# Shaping a minibinder against an SMI1/KNR4 family protein

The target, an SMI1/KNR4 family protein from Planctomycetaceae: MELDDIYEELLVLVSDYGAQVDTPIESEHFFEALIKEFDGTQSEFLLFVQDNLPNWYRSVPENGPNWIQDAEWQFHDGKPMLFLGEIKVPKSAGVFHDDAAVFIFLSESGISKSVIQVA

The starting minibinder, 81 residues long: SSENEELKEKVYKLFKRRLDYTEENNFDKEIRKRAFRHLIEVMALLGVDPGDFADVMAEFDGFDFEALIAAAEAAAEEEEQ

Computed backbone of the complex, before any changes:
């Protein structure tokens, strides 16, 4: 079983959590590693993913990230990071050339990452 | 403007959320320092003065926010040169 064989099914599952399969590249590597180590059918793998998604894609805000562009859930040490929250920055604040958002992620080891999306 | 004050309030809420989360989950001091360095860099990006949060930072015992702010300000000045 290869990632390409189940891409569309995975995309449906992860999109409910505001995530993508192959963005960032670490997400693609994450799922490839899971497929490589999984012993079972494609249907069993998809059920495994469905059952574990809430534990992998954790979010302090109940709704998760409100992406302006394609979803870019961040990864550290091969695992999804905790979504801590977002800062909406209006164009009128003079920081960015259009409406924007800064999305903040935190790893279990205290690594912090931000994603900036400009409309 | 009122939009800049709203932006400061949003940054403040995230800063508090990070303090609460790292305390509730018993992060050790070095891990908490790392988690806050990046947030100070985000404040600089947004034009938010970390000094506006000194009272909250002072509650985070044994952490040298003054040194972190100075390092972030020095890095920003080097980029402008």
């Amino acid at each position: 079983m290869e990632l390409d064989d189940i891409y569309e099914e995975l995309l449906v599952l992860v999109s409910d959590y505001g995530a993508q399969v192959d963005t960032p590249i670490e997400s693609e590597h994450f799922f490839e590693a899971l497929i490589k180590e999984f012993d079972g059918t494609q249907s069993e793998f998809l059920l495994f993913v469905q059952d574990n998604l809430p534990n992998w894609y954790r979010s302090v805000p109940e709704n998760g990230p409100n992406w302006i562009q394609d979803a870019e859930w961040q990864f550290h040490d091969g695992k999804p990071m905790l979504f801590l929250g977002e800062i909406k920055v209006p164009k009128s604040a003079g920081v960015f050339h259009d409406d924007a958002a800064v999305f903040i992620f935190l790893s279990e080891s205290g690594i912090s990452k931000s994603v900036i999306q400009v409309a | 403007s009122s939009e800049n004050e709203e932006l400061k309030e949003k940054v403040y809420k995230l800063f508090k959320r990070r303090l609460d989360y790292t305390e509730e989950n018993n992060f050790d001091k070095e891990i908490r320092k790392r988690a806050f360095r990046h947030l100070i860099e985000v404040m600089a990006l947004l034009g938010v003065d970390p000094g506006d949060f000194a009272d909250v930072m002072a509650e985070f015992d044994g952490f040298d926010f003054e040194a972190l702010i100075a390092a972030a300000e020095a890095a920003a000045e080097e980029e402008e040169q």

The site lies mostly on the target's strands, where hydrophobic L82, L84, I87, I104 and L106 adjoin a more polar stretch, S109 to S114. Target P90, S92 and A93 mark one end. The binder meets this surface with helices 1 and 2. All structures and binding effects here, however plausible, are computed rather than measured.

Each mutant is made from, and compared with, the current lead, meaning the best design so far.

## Helix 1 along the strands

Q: How does L7→A + Y21→F rate as a change to binding?

A: Very harmful, by prediction. In the starting helix 1, L7 grazes target I87 and V89, while Y21 rests on target L82 and L106. The mutant shortens one side chain and removes a hydroxyl from the other. It cannot be placed reliably on the target, so contacts cannot explain the drop.

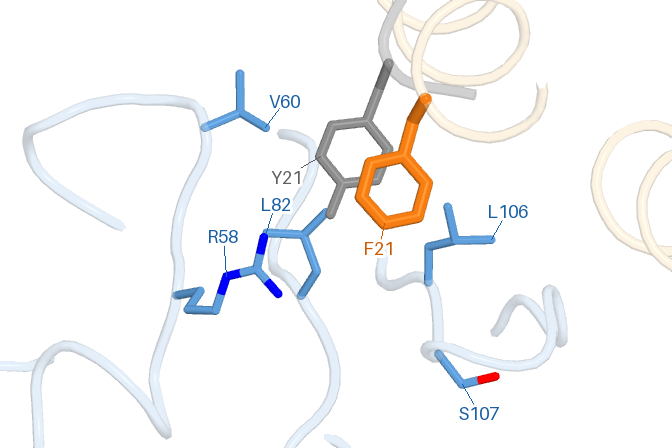
Y21→F, old side chain gray and new orange, with target R58, V60, L82 and L106 in blue. In every panel, a dashed line is a polar contact in that particular model; only those that persist from model to model count as bonds in the text.

Q: How does E3→G + K10→S compare with the current lead in affinity?

A: It is predicted to outperform it by far, and both changes carry forward. G3 gives up a hydrogen bond to target S92. S10 keeps lysine's bond to the target K88 backbone and also settles against I87. Binder E6 now meets target P90, and binder L7 and L46 reach target V89. Smaller side chains may let helix 1 seat closer, though neither change can be credited alone.

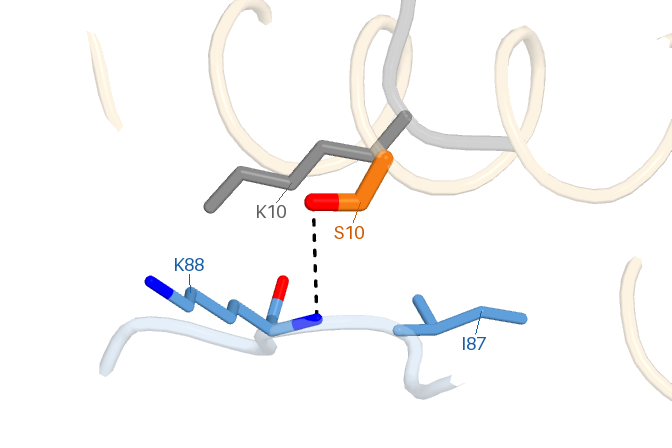
K10→S beside target I87 and K88.

## Helix 2 and the patch around target L84

Q: Does I31→T + A58→D make the binder bind better?

A: No, predicted binding falls. On helix 2, I31 only skims target S109 and G110, whereas threonine sits against S109. Binder position 58, in helix 3, has no lasting target contact either way. The contacts leave this loss unexplained.

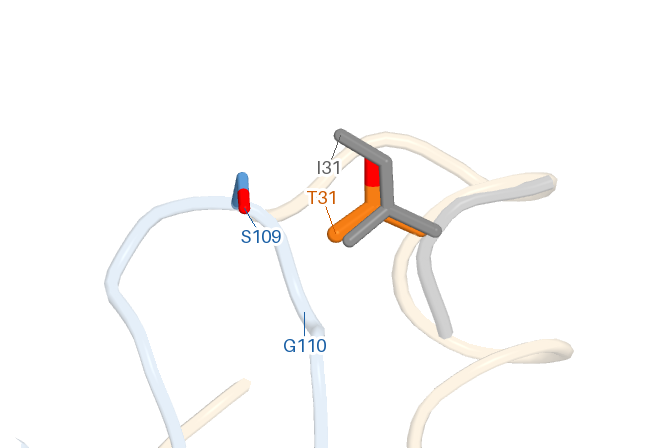
I31→T beside target S109 and G110.

Q: Suppose Y21→R + H38→F is swapped in. Is that an upgrade?

A: No, a predicted downgrade. R21 trades tyrosine's contacts with target L82, L84 and L106 for V60, and a charged side chain plausibly suits those leucines less than a ring does. On helix 2, F38 adds target I104 but cannot make histidine's hydrogen bond to S112. Binder L14 also loses target L84 and I104.

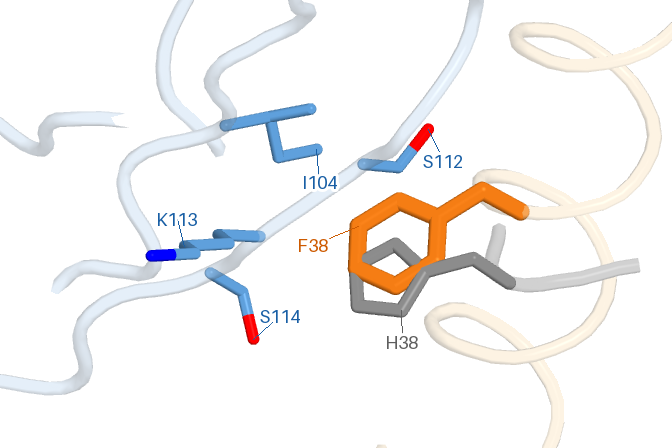
H38→F with target I104, S112, K113 and S114.

Q: How would you rate R18→M + I69→L?

A: Beneficial, in prediction, and this mutant becomes the current lead. M18, on helix 1, drops arginine's hydrogen bond to target S112 but stays against L84, whose greasy surface may prefer an uncharged neighbor. Binder position 69, in helix 4, has no steady target contact before or after, although an effect through the fold remains possible.

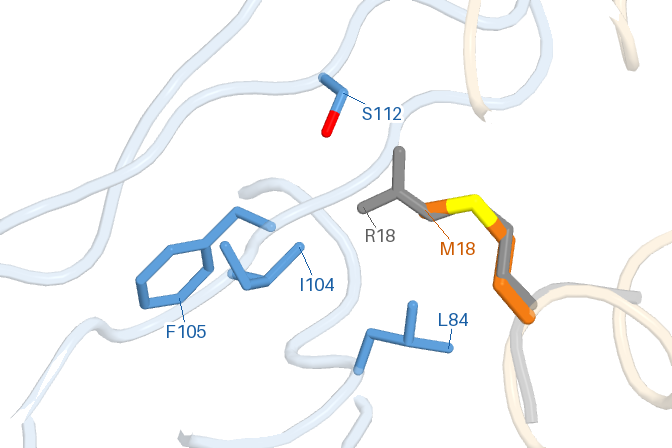
R18→M near target L84, I104 and S112.

Q: Where does R17→Q + H38→T stand against the current lead?

A: Its computed affinity is a close match, so the lead stays. Q17, on helix 1, keeps target V60 and the bond to the L84 backbone, exchanging packing against L84 for P61. T38 leaves target K113 but hydrogen-bonds to S112. Gains and losses may cancel.

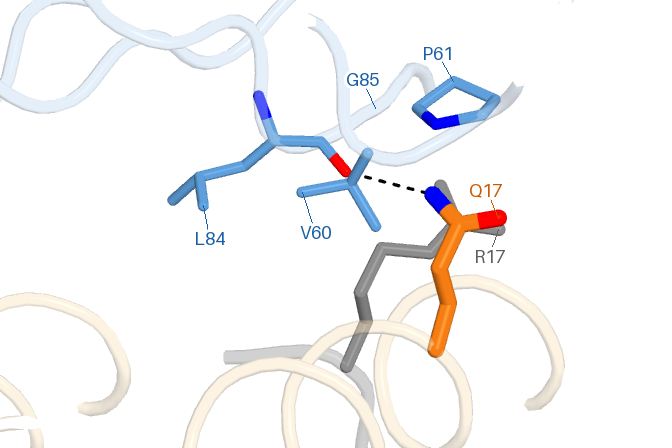
R17→Q with target V60, P61 and L84.

## Around target I87 and P90

Q: Does E6→D + S10→T improve binding?

A: No, it is expected to bind worse. Aspartate, a carbon shorter than glutamate, loses helix 1's hold on target P90. T10 still touches target I87 but lacks serine's bond to the K88 backbone, despite keeping a hydroxyl. Binder L7 also leaves target A93, suggesting that this end loosens.

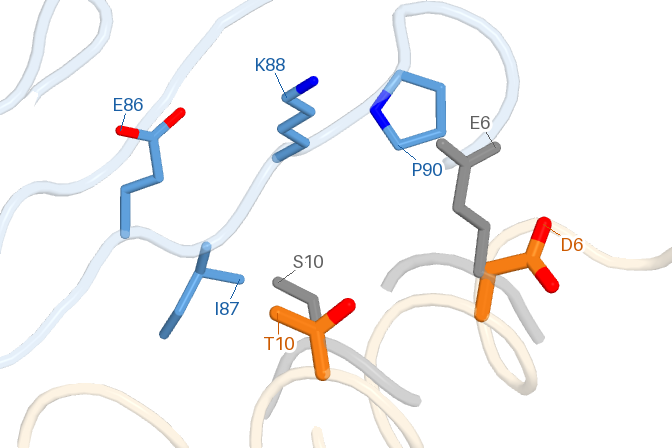
S10→T and E6→D with target I87, K88 and P90.

Q: Would swapping in R34→V + L46→I be an upgrade?

A: No, more of a wash in prediction, and neither helix 2 change is kept. V34 retains target G110 and I111 without arginine's bond to the S109 backbone. L46 touches target I87, V89, F96 and V102, while isoleucine, branched nearer the backbone, reaches only I87. New contacts, including binder F27 with target L82, may compensate.

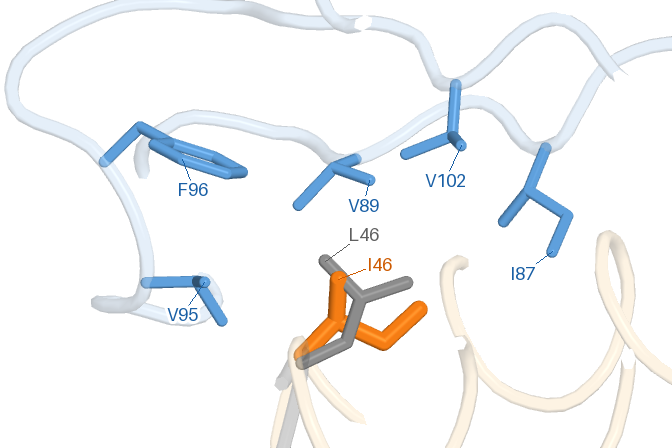
L46→I with target I87, V89, F96 and V102.

Q: What is the verdict on L7→F + I31→T?

A: Harmful to modelled binding. F7 adds target I87 and P90 to leucine's V89 and A93, but binder E6 loses P90, perhaps displaced by the ring. T31 only brushes target S109, where isoleucine sits firmly in this lead. A broader footprint at one position need not help the whole.

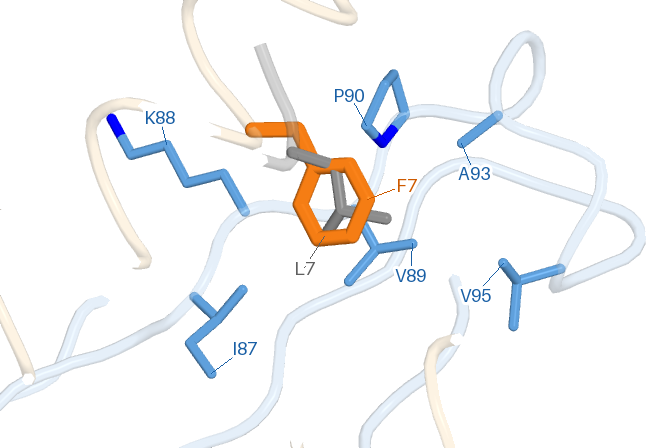
L7→F with target I87, V89, P90 and A93.

## The central strands and their polar edge

Q: How does the affinity of L14→H + F27→H compare with the current lead's?

A: The two are predicted to be about level, and the lead stays. Midway along helix 1, H14 covers the same target residues as leucine: L84, G85, I87 and I104. In the binder's loop, H27 loses phenylalanine's contacts with target L106 and E108, which suggests they are dispensable here.

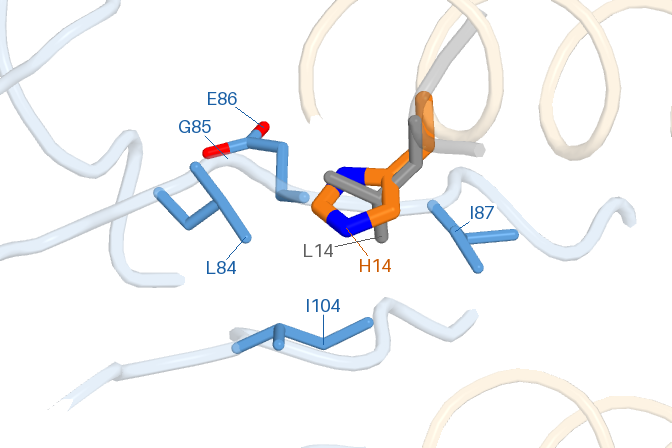
L14→H with target L84, G85, I87 and I104.

Q: Does E6→D + H38→M tighten binding?

A: No, computed binding weakens. D6 scarcely reaches target P90, on which glutamate rests. M38 keeps target S112 and exchanges K113 for hydrophobic I104. Both mutants carrying D6 fall behind, hinting that length matters there, though neither isolates it.

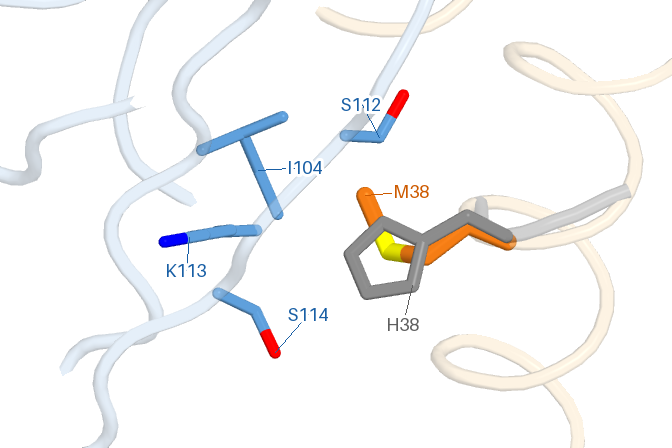
H38→M with target I104, S112 and K113.

Q: Suppose the binder takes S10→H + R17→I. Is that a step up?

A: No, the prediction is a draw, so neither is kept. H10 lies against target I87 and K88, and I17 preserves arginine's packing with target V60 and L84. Both lose their hydrogen bonds to the target backbone. Added packing, including binder L45 on target I116, may make up the difference.

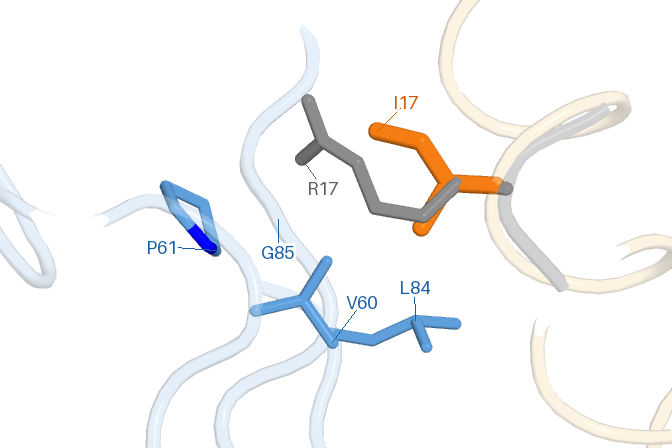
R17→I with target V60, P61 and L84.

Q: How does V11→F + H38→T rate?

A: Severely harmful, by prediction. F11, on helix 1, touches target I87 as valine does, and T38 keeps target S112 but not K113. Binder S10 loses its backbone bond, and binder L14 leaves target L84 and I104. Since T38 is tolerated alongside Q17, suspicion falls on bulky F11 shifting the helix.

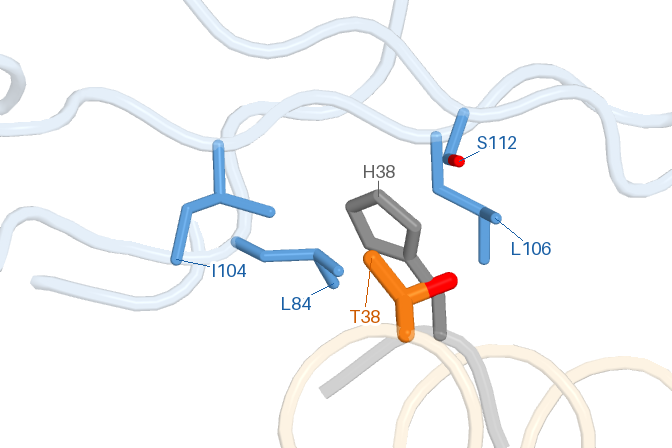
H38→T, with the old binder laid onto the new pose, near target L84, I104, L106 and S112.

Q: How does S10→R + H38→Q measure up to the current lead?

A: It falls short in predicted affinity. R10 keeps the bond to the target K88 backbone but shifts its packing from I87 to K88. Q38 trades target K113 for a hydrogen bond to S114. Binder E6 and L7 lose target P90 and A93 respectively, which may outweigh the polar gains.

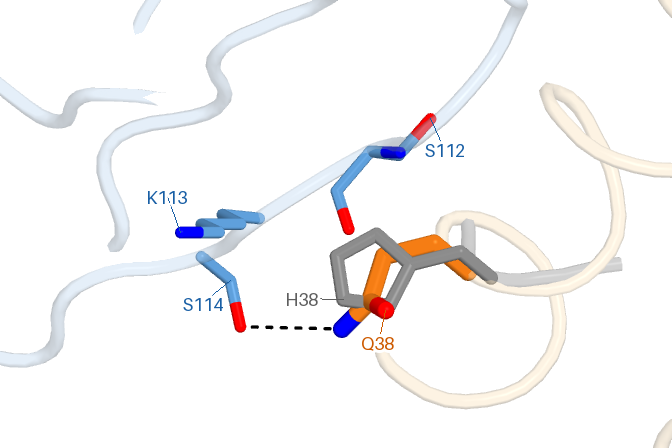
H38→Q with target S112, K113 and S114.

## The hydrophobic face, from target L84 to F96

Q: Does S10→A + M18→W give better binding?

A: No, modelled binding is far worse. Alanine has no hydroxyl for the target K88 backbone and hardly meets I87. W18, for all its bulk, contacts only target L84, as methionine does. The binder's holds on target P90 and A93 slip again, and either change could be responsible.

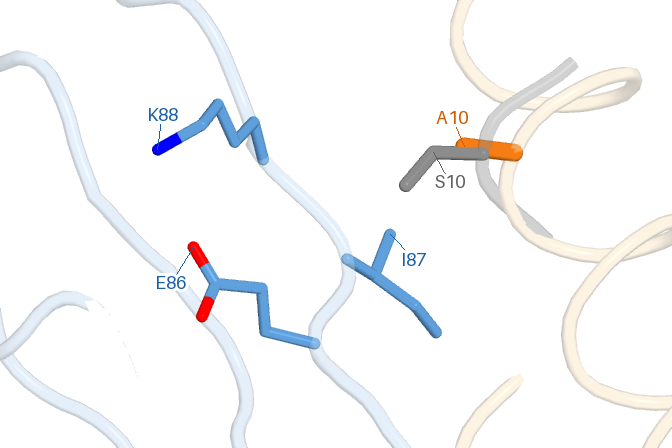
S10→A with target E86, I87 and K88.

Q: If M18→F + R34→A goes in, is that an upgrade?

A: No, expected binding is about the same, and the lead stands. F18 keeps target L84 and adds L106, so a ring can fit here. A34 loses the bond to the target S109 backbone and most contact with G110 and I111. One change may offset the other.

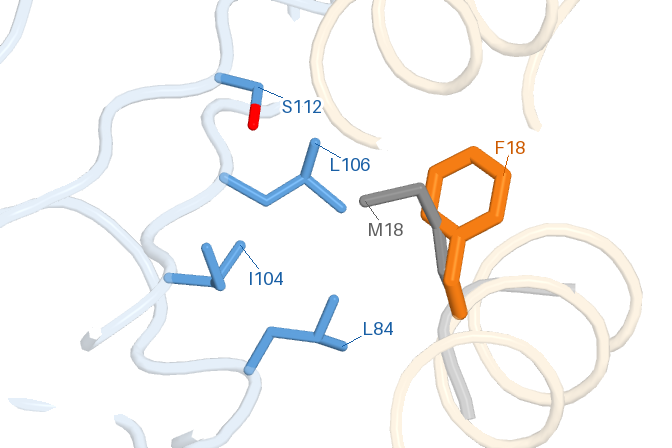
M18→F with target L84, I104 and L106.

Q: How should G3→L + L46→M be rated?

A: Very harmful to predicted binding. Glycine lightly touches target P90, S92 and A93, whereas L3 finds no stable partner, and binder E6 loses P90. Flexible M46 merely grazes target V95 and V102, giving up leucine's fit among I87, V89, F96 and V102. Both helices lose contact, so the cause may be shared.

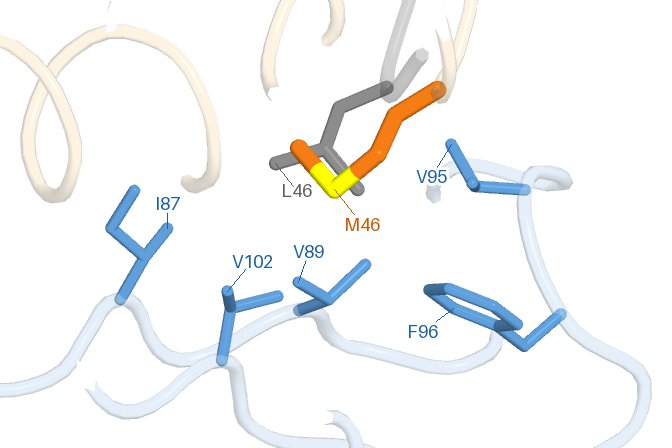
L46→M with target I87, V89, V95, F96 and V102.

## The whole interface

The best design overall carries E3→G + K10→S + R18→M + I69→L. It has a confidently modelled interface and is predicted to bind far better than the start.

Its sequence: SSGNEELKESVYKLFKRMLDYTEENNFDKEIRKRAFRHLIEVMALLGVDPGDFADVMAEFDGFDFEALLAAAEAAAEEEEQ

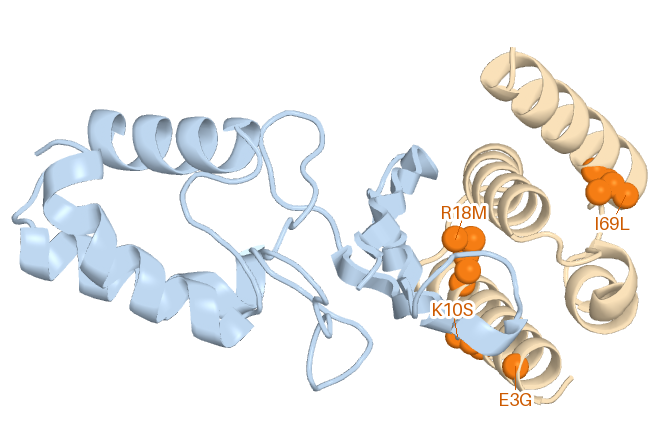
The final complex, with the target pale blue, the binder pale orange and side chains that differ from the start as orange spheres.

The predictions favor a largely hydrophobic face across the target's strands. Binder V11, L14, M18 and Y21 cover the patch of target L82, L84, I87, I104 and L106, while binder L46 fills the cluster around target V89 and F96. Exact identity seems flexible in places, since H14, F18 and I46 each appear in mutants that hold level.

Near target P90, they favor tiny G3, long E6, aliphatic L7 and small, hydroxyl-bearing S10 on the binder. Every mutant seen to lose or weaken the contact between binder position 6 and target P90 fares worse. At the polar edge they favor keeping binder H38, with threonine tolerated in one pairing. The hydrogen bonds from binder S10, R17 and R34 to the target backbone can each disappear without a net predicted cost.

The predictions argue against extra bulk at binder positions 3, 7 and 11, a shorter side chain at 6, arginine at 21 and methionine at 46, as well as the pairs L7→A + Y21→F and S10→A + M18→W. Because the changes all come in pairs, each single-position preference remains an inference.